Side-chain recognition between a minibinder and a sigma-70 factor

The target is an RNA polymerase sigma-70 factor from Flavobacteriaceae, a member of the protein family that directs bacterial RNA polymerase to promoters.

Target sequence: MDQSNFKDESYLISQLKNGCKDAYGYLFKVYHKELCNYMTAICGNTKMAEDIAQQTFIKIWDNRKKLFVSKNKLKRYIFKVAYNLFIDSQRKKKKEFQLLENLKQHAYLEMIETDSSLFEERLKKVEQEIENLPEQCKRVFIMSKKEGLKYREISEQLQISIKTVEVHMAKAMKRLRAQLTIFL

Starting binder, 68 residues: SESDEEDRRELNELLDRVAEVLSKLNPNGPEIIAAHKEVLARASPELRRRFAAVAQAFLDMLREEAEQ

Here is the predicted structure of the unmutated complex.
Amino acid sequence: MDQSNFKDESYLISQLKNGCKDAYGYLFKVYHKELCNYMTAICGNTKMAEDIAQQTFIKIWDNRKKLFVSKNKLKRYIFKVAYNLFIDSQRKKKKEFQLLENLKQHAYLEMIETDSSLFEERLKKVEQEIENLPEQCKRVFIMSKKEGLKYREISEQLQISIKTVEVHMAKAMKRLRAQLTIFL
Amino acid sequence: SESDEEDRRELNELLDRVAEVLSKLNPNGPEIIAAHKEVLARASPELRRRFAAVAQAFLDMLREEAEQ
Repeated sequence: MDQSNFKDESYLISQLKNGCKDAYGYLFKVYHKELCNYMTAICGNTKMAEDIAQQTFIKIWDNRKKLFVSKNKLKRYIFKVAYNLFIDSQRKKKKEFQLLENLKQHAYLEMIETDSSLFEERLKKVEQEIENLPEQCKRVFIMSKKEGLKYREISEQLQISIKTVEVHMAKAMKRLRAQLTIFL
Repeated sequence: SESDEEDRRELNELLDRVAEVLSKLNPNGPEIIAAHKEVLARASPELRRRFAAVAQAFLDMLREEAEQ
């Protein structure tokens, strides 16, 4: 396949540096949609997100000869360029504000590049706390949050009052609160 | 598959609701949620389903705190 070699990131980067337009087209096809989704979440405006994404690819092409990107860090580089373009577009940035936003961006991009194993570890901690709930609290929590049952339906299936369902849910949420905030 | 695509759509809709409420409490909320969507798009269907239950509980917690 004529583009299968571009799946090798080192090869893709080398071809970009050499001015290969097919490599540039591949870069766009692979990352454009994901970048637009990212920028839409940040901007709150799909038109602005598309404009910034477009500017990002233009900037990468214009600076292609100066690309120095570590192995497996190309996506991080692309998204960093887009985020900086967004920050630059926000007028009247104070020096301190810009530094703080860059530090937040670094942490955010690190999370994007983290494989699912770290994400799964955080999820496992929450699941362990769910398993440690008293049995009825756990059952009410699962029926509501995983199975989507309304409190009336839970009340009927477990043959307990709606008040008792509410009490069990409140206990579950109180115990899980610390673990749920980990996702912040 | 069609089931996996429906699960992805439902999770993304849930995360959109989380982002809306979270933005009232944390100005970086939309960025955090966008990052979660990107990780979950590459996750197994099993991981997405496990996360959806936790995300629903998180949304409900945020709504309770916003109402107080």

The site is largely helical. Target residues Phe119, Leu123, Val126, Phe141, Met173, Leu180, Phe183 and Leu184 form a nonpolar surface, accompanied by the charged Glu113, Glu120, Glu127, Lys145 and Arg177. The binder meets it with its second and third helices. All structures and effects described here are predicted, and none comes from a measurement.

Each variant is compared with the template, meaning the best design up to that point, initially the starting binder. Substitutions are always in the binder.

Binding is first evaluated for Ala35Phe, which is predicted neither to help nor to hurt. In the second helix, Ala35 rests against target Tyr108. The phenylalanine meets target Met111 instead, the binder shifts, and its Val54 loses contact with target Phe183. The larger side chain appears to trade one set of nonpolar contacts for another, and alanine stays.

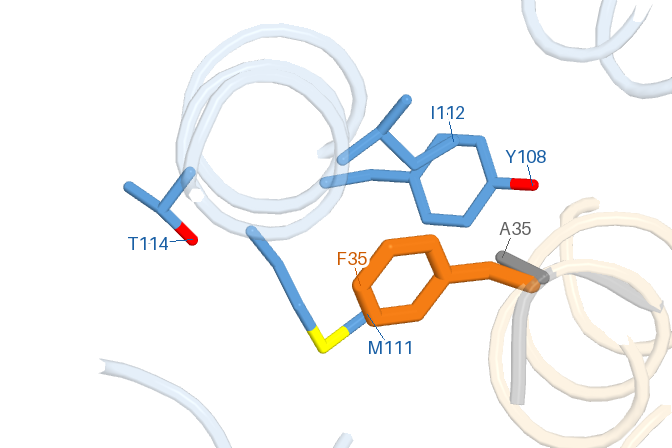
Ala35Phe near target Tyr108 and Met111, with the old binder laid onto the new pose; the old side chain is gray, the new one orange and target residues blue. In every panel, a dashed line is a polar contact in that particular model; the text follows the consensus of the predictions, so the two can differ.

What Phe51Tyr produces is far tighter predicted binding. Both rings, projecting from the third helix, lie against target Phe119 and Phe183, so the local contacts do not explain the gain. The binder does shift, bringing its Glu31 onto target Leu109 and its Ile32 onto target Gln105, while its Arg50 settles against target Glu127 and gives up a salt bridge to target Glu120. The added hydroxyl may favor a seating that engages more of the second helix. This variant becomes the template.

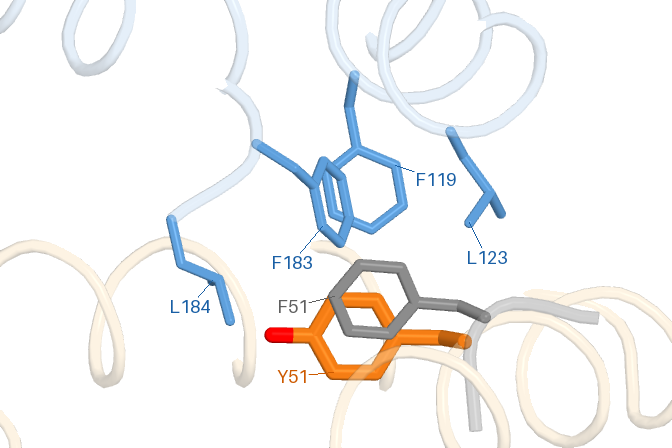
Phe51Tyr beside target Phe119, Leu123 and Phe183.

Arg50Tyr, with the template as reference, is computed to be far worse. Arg50, in the third helix, lies along target Leu123 and forms a salt bridge with target Glu127. Tyrosine could supply packing but has no positive charge. The variant cannot be placed reliably on the target, so the missing ion pair is only a plausible cause.

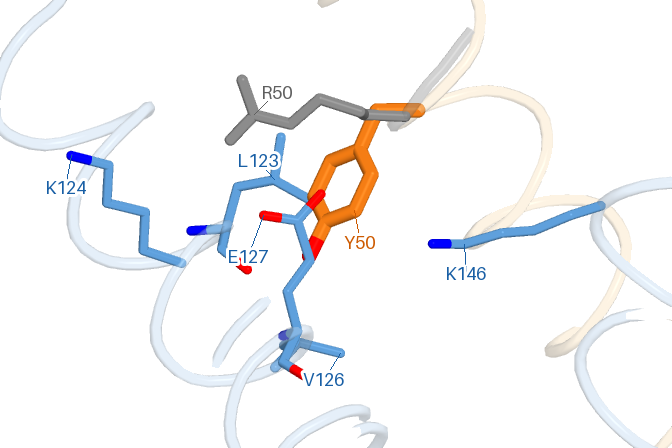
Arg50Tyr laid onto the template's pose, near target Leu123 and Glu127.

Against the template, Glu31Val is predicted to make a poorer binder. The glutamate, in the second helix, leans on target Leu109, whereas valine contacts target Lys104 and Tyr108. Along the same helix, Ile32 leaves target Gln105, Val39 leaves target Ile112, and Arg42 loses its hydrogen bond to the backbone of target Glu113. New contacts with target Met111 apparently do not compensate.

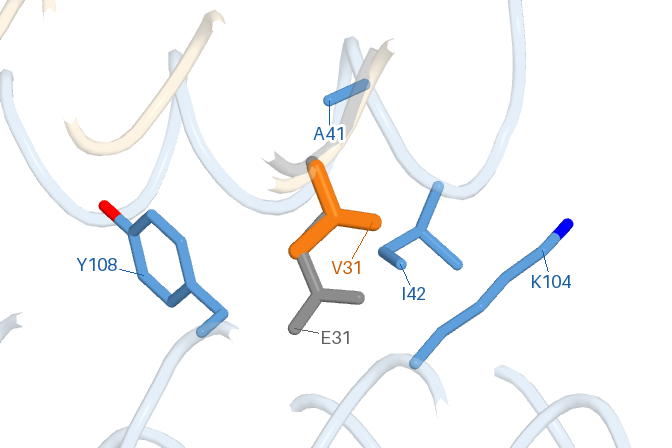
Glu31Val near target Lys104 and Tyr108, with the old binder laid onto the new pose.

As long as Asp60Asn is included, the binder is expected to fall far short of the template. Asp60, in the third helix, forms a salt bridge with target Lys145. Asparagine is almost the same size and still touches the lysine, but it is neutral, which points to charge as the property that matters. Binder Glu64 takes up a salt bridge to the same lysine without making good the loss.

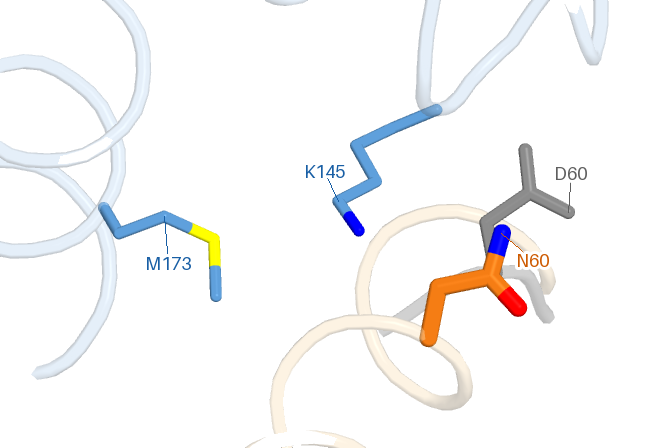
Asp60Asn beside target Lys145 and Met173.

Judged against the template, the variant combining Ile33Phe and Val39Tyr has a far looser predicted hold. Both positions are in the second helix, where Ile33 only grazes target Leu184 and Val39 fits against target Ile112 and Phe119. No dependable pose emerges for the variant. Crowding by the tyrosine is a reasonable guess, but the two substitutions cannot be separated.

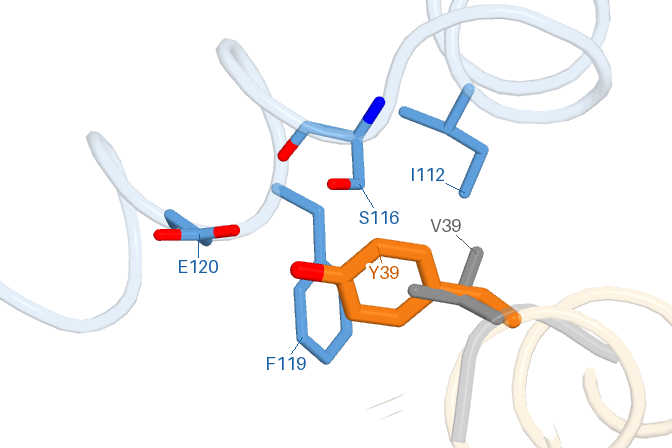
Val39Tyr laid onto the template's pose, near target Ile112 and Phe119.

When binding is evaluated for Arg50Lys, the substitution is predicted to hurt greatly. Lysine preserves the salt bridge with target Glu127 but loses arginine's contact with target Leu123. Taken with the tyrosine variant, this suggests that the position needs both charge and packing, which arginine's longer reach and flat guanidinium group can provide together.

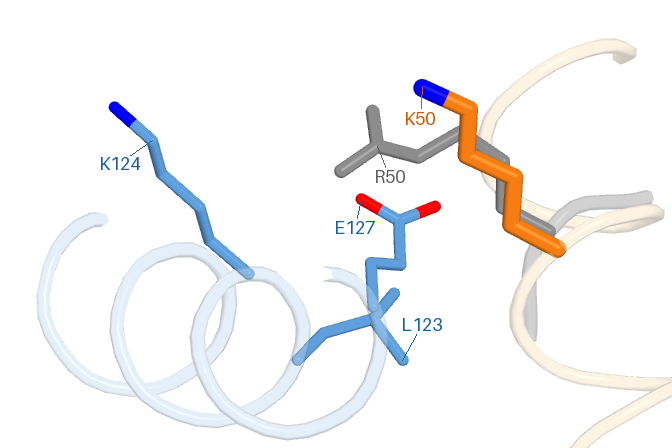
Arg50Lys beside target Leu123, Lys124 and Glu127.

Ala35Met produces weaker predicted binding. In the present template, alanine lightly brushes target Leu109 and Ile112, and methionine finds no lasting partner. The binder shifts, and its Glu31, Ile32 and Val39 lose their respective contacts with target Leu109, Gln105 and Ile112. As with phenylalanine, extra bulk brings no benefit, and here it seems to unseat the helix.

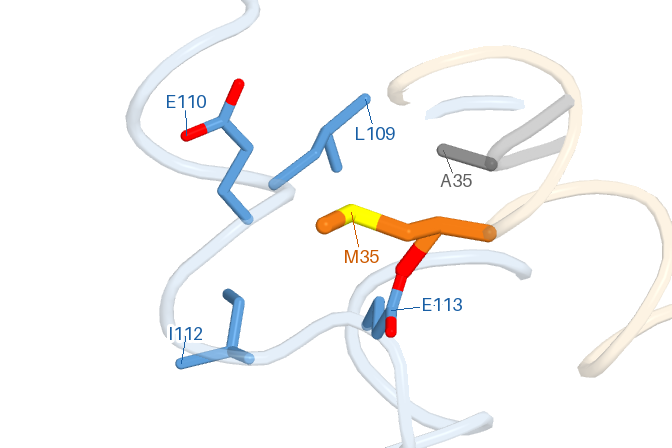
Ala35Met near target Leu109, Ile112 and Glu113.

For His36Trp, the computed comparison with the template comes out far worse. This second-helix histidine forms a hydrogen bond with target Tyr108 and sits against target Phe119. The larger indole may be unable to fit the same space or reproduce the bond, although the variant's pose is too uncertain to show this.

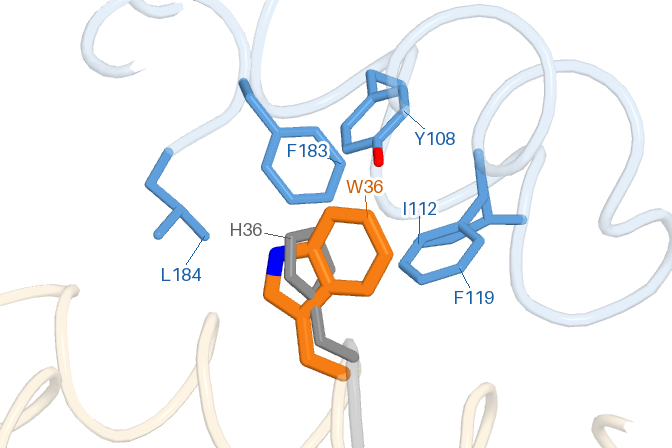
His36Trp laid onto the template's pose, among target Tyr108, Phe119 and Phe183.

Relative to the template, Val18Met is predicted to leave binding essentially unchanged. From the first helix, valine scarcely reaches target Leu184, while the longer methionine makes proper contact. However, binder Phe58 loses that same leucine, and other third-helix contacts rearrange. Gains and losses seem to cancel, and valine is retained.

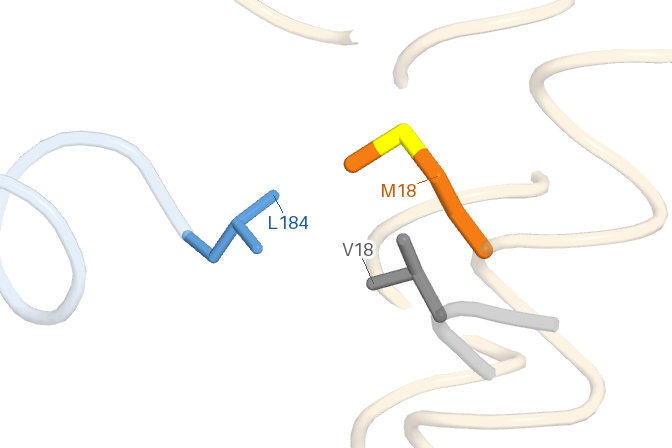
Val18Met beside target Leu184.

With Glu31Met in place, the binder is expected to underperform the template. Methionine gives up glutamate's contact with target Leu109 and gains no stable replacement. The pose shifts, and binder Ile32, Val39 and Arg42 lose the same contacts as in the Glu31Val variant. Two differently shaped nonpolar residues thus fare alike, suggesting that glutamate helps keep this helix in position.

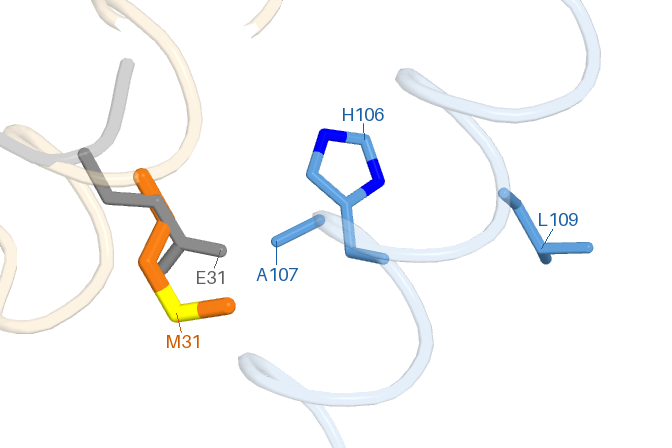
Glu31Met near target His106, Ala107 and Leu109.

Compared with the template, the Glu65Tyr variant has a looser modelled hold on the target. Near the end of the third helix, Glu65 forms a salt bridge with target Arg177. Tyrosine lies against that arginine and hydrogen-bonds to it, while binder Leu47 loses contact with target Phe119. A neutral partner appears to serve the arginine less well than a carboxylate.

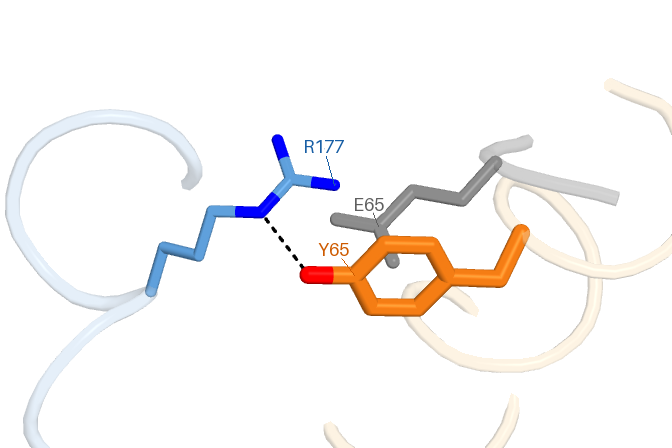
Glu65Tyr beside target Arg177.

Binding is evaluated for Ile32Leu together with Arg42Lys, and the pair is predicted to hurt. Ile32 touches target Gln105, whereas leucine meets target Tyr108 in a shifted pose. Lysine does not maintain Arg42's hydrogen bond to the backbone of target Glu113, and binder Glu31 comes away from target Leu109. Both substitutions are conservative, yet either the altered branching or the lost guanidinium could be responsible.

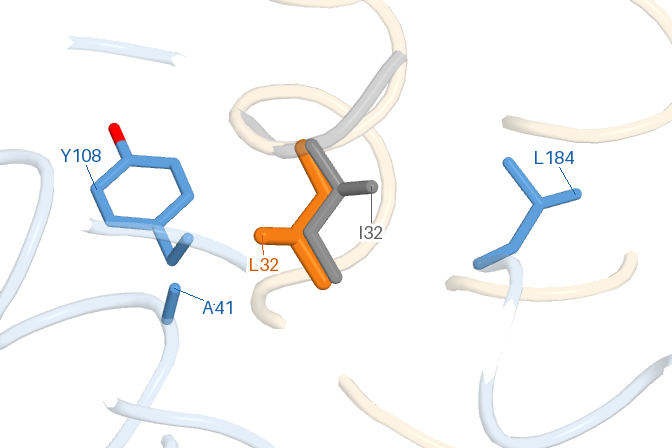
Ile32Leu near target Tyr108 and Leu184, with the old binder laid onto the new pose.

What Phe58Arg yields is tighter predicted binding. In the third helix, phenylalanine contacts target Leu180 and Leu184. Arginine keeps both and adds target Thr181, perhaps because its aliphatic stem can pack while its charged tip stays solvated. Elsewhere, binder Val18 gains target Leu184 and binder His36 gains target Phe183, although the binder's Ile32 and Arg42 lose contacts. This variant, which also carries Tyr51, becomes the template.

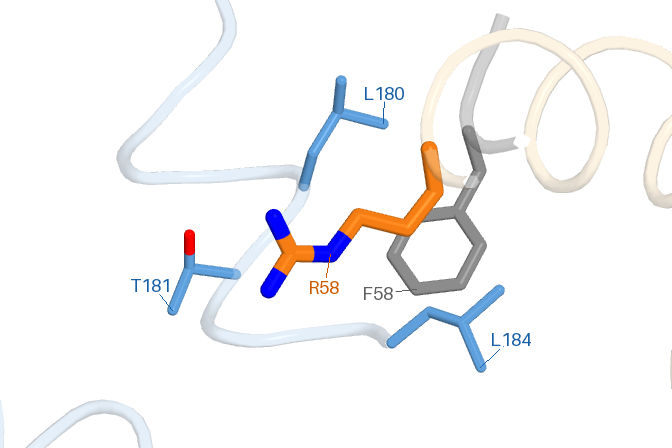
Phe58Arg beside target Leu180, Thr181 and Leu184.

Glu38Arg combined with Arg58Ile is computed to be better than this new template. Glu38, in the second helix, has no consistent partner, whereas arginine forms a salt bridge with target Glu113, putting an opposite charge where a like one was. Isoleucine at binder position 58 keeps target Leu184 and exchanges target Leu180 and Thr181 for Phe183. Binder Arg42 now bonds to the backbone of target Ile112 and Glu113, and binder Ile32 returns to target Gln105. The ion pair is an attractive explanation, but neither substitution is tested alone. Both are carried forward.

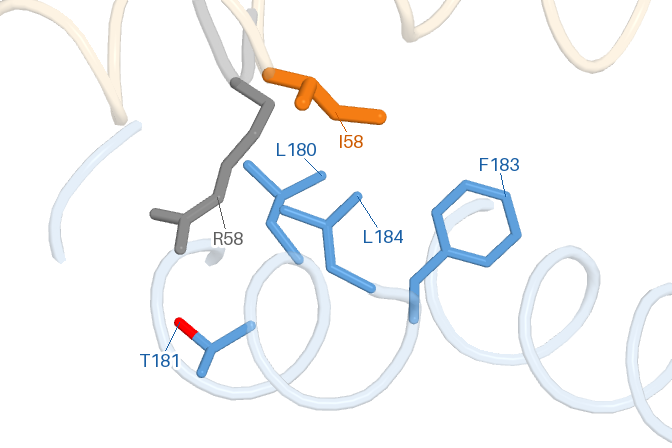
Arg58Ile among target Leu180, Thr181, Phe183 and Leu184.

Against the template, Ile32Arg is predicted to give a poorer binder. Isoleucine's contact with target Gln105 gives way to contact with target Leu109 and a hydrogen bond to the backbone of target Leu184. The new arginine also comes close to target Arg122. Repulsion between the two, along with the separation of binder His36 from target Phe183, may outweigh the gains.

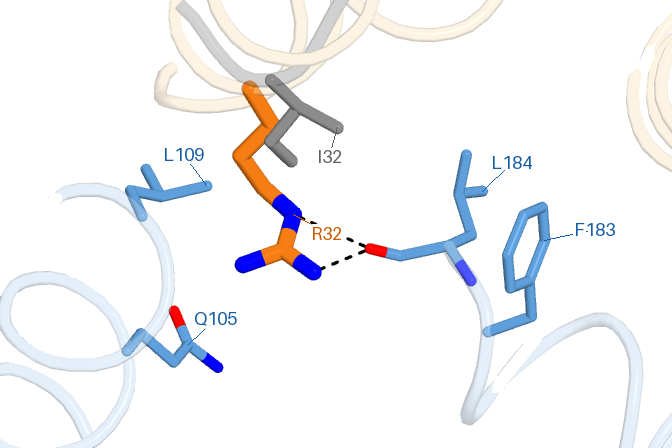
Ile32Arg near target Gln105, Leu109 and Leu184.

With Ala57Ile included, the binder is expected to track the template closely. This third-helix alanine faces target Phe141 and Met173, and isoleucine extends to target Lys145 and Leu180 as well. In exchange, binder Ala53, Leu62 and Glu64 lose their respective contacts with target Lys146, Leu184 and Arg177. The extra bulk seems to fit at its neighbors' expense, and alanine is kept.

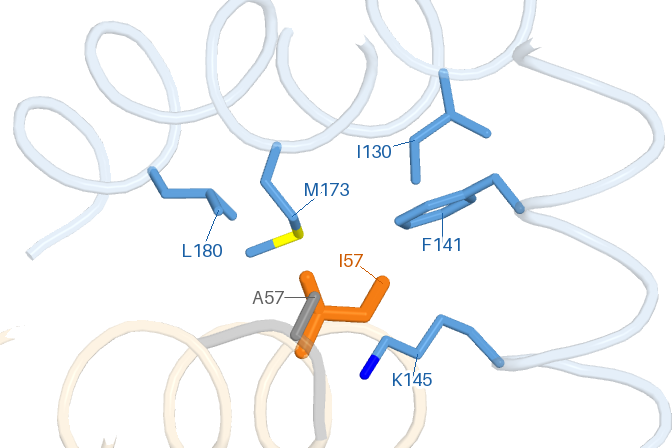
Ala57Ile among target Phe141, Lys145, Met173 and Leu180.

Judged against the template, the Glu64Leu variant's predicted hold is neither firmer nor looser. Glu64, late in the third helix, forms a salt bridge with target Arg177, while leucine makes no persistent contact. Binder Glu65 also pairs with that arginine and now lies more closely against it, which may make Glu64 dispensable. The template is unchanged.

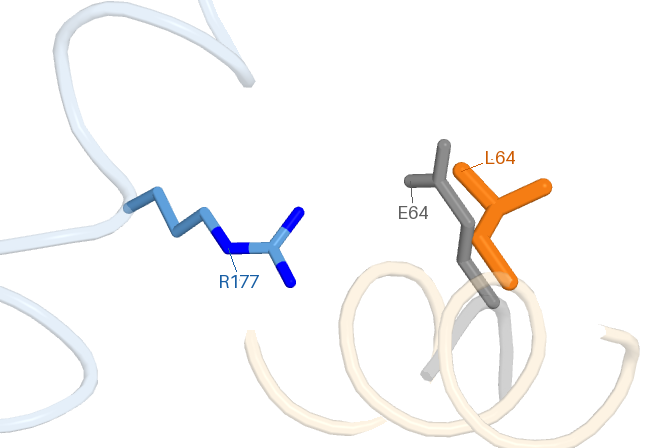
Glu64Leu near target Arg177.

The best design of the series differs from the start by Glu38Arg, Phe51Tyr and Phe58Ile. It is predicted to bind far better than the starting binder, and its interface is modelled with confidence.

Final sequence: SESDEEDRRELNELLDRVAEVLSKLNPNGPEIIAAHKRVLARASPELRRRYAAVAQAILDMLREEAEQ

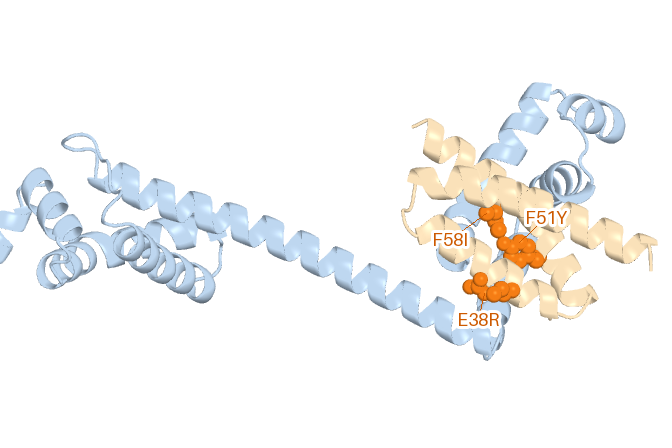
The whole final complex, with the target pale blue, the binder pale orange and the side chains that differ from the start as orange spheres.

For this target, the predictions favor a mostly nonpolar core bordered by matched charges. On the binder's third helix, Tyr51 lies against target Phe119 and Phe183 and is strongly preferred to phenylalanine, while binder Leu47, Val54, Ala57 and Met61 extend the packing. Binder position 58 need not be aromatic: arginine serves, as does isoleucine in company with Arg38. The charges most strongly favored are binder Arg50, spanning target Leu123 and Glu127, and binder Asp60, facing target Lys145. Opposite target Arg177, an acid appears to matter more at binder position 65 than at 64.

On the second helix, the predictions favor keeping Glu31, Ile32, a small residue at 35, His36 and Val39, with Arg38 and Arg42 directed toward the side chain and backbone of target Glu113. They weigh against neutralizing binder Asp60 or Glu65, replacing Arg50 even with lysine, making position 31 nonpolar, enlarging His36 to tryptophan, or bringing a positive charge near target Arg122. Added bulk at binder positions 18, 35 and 57 offers no predicted gain, apparently because any new contact comes at the cost of others.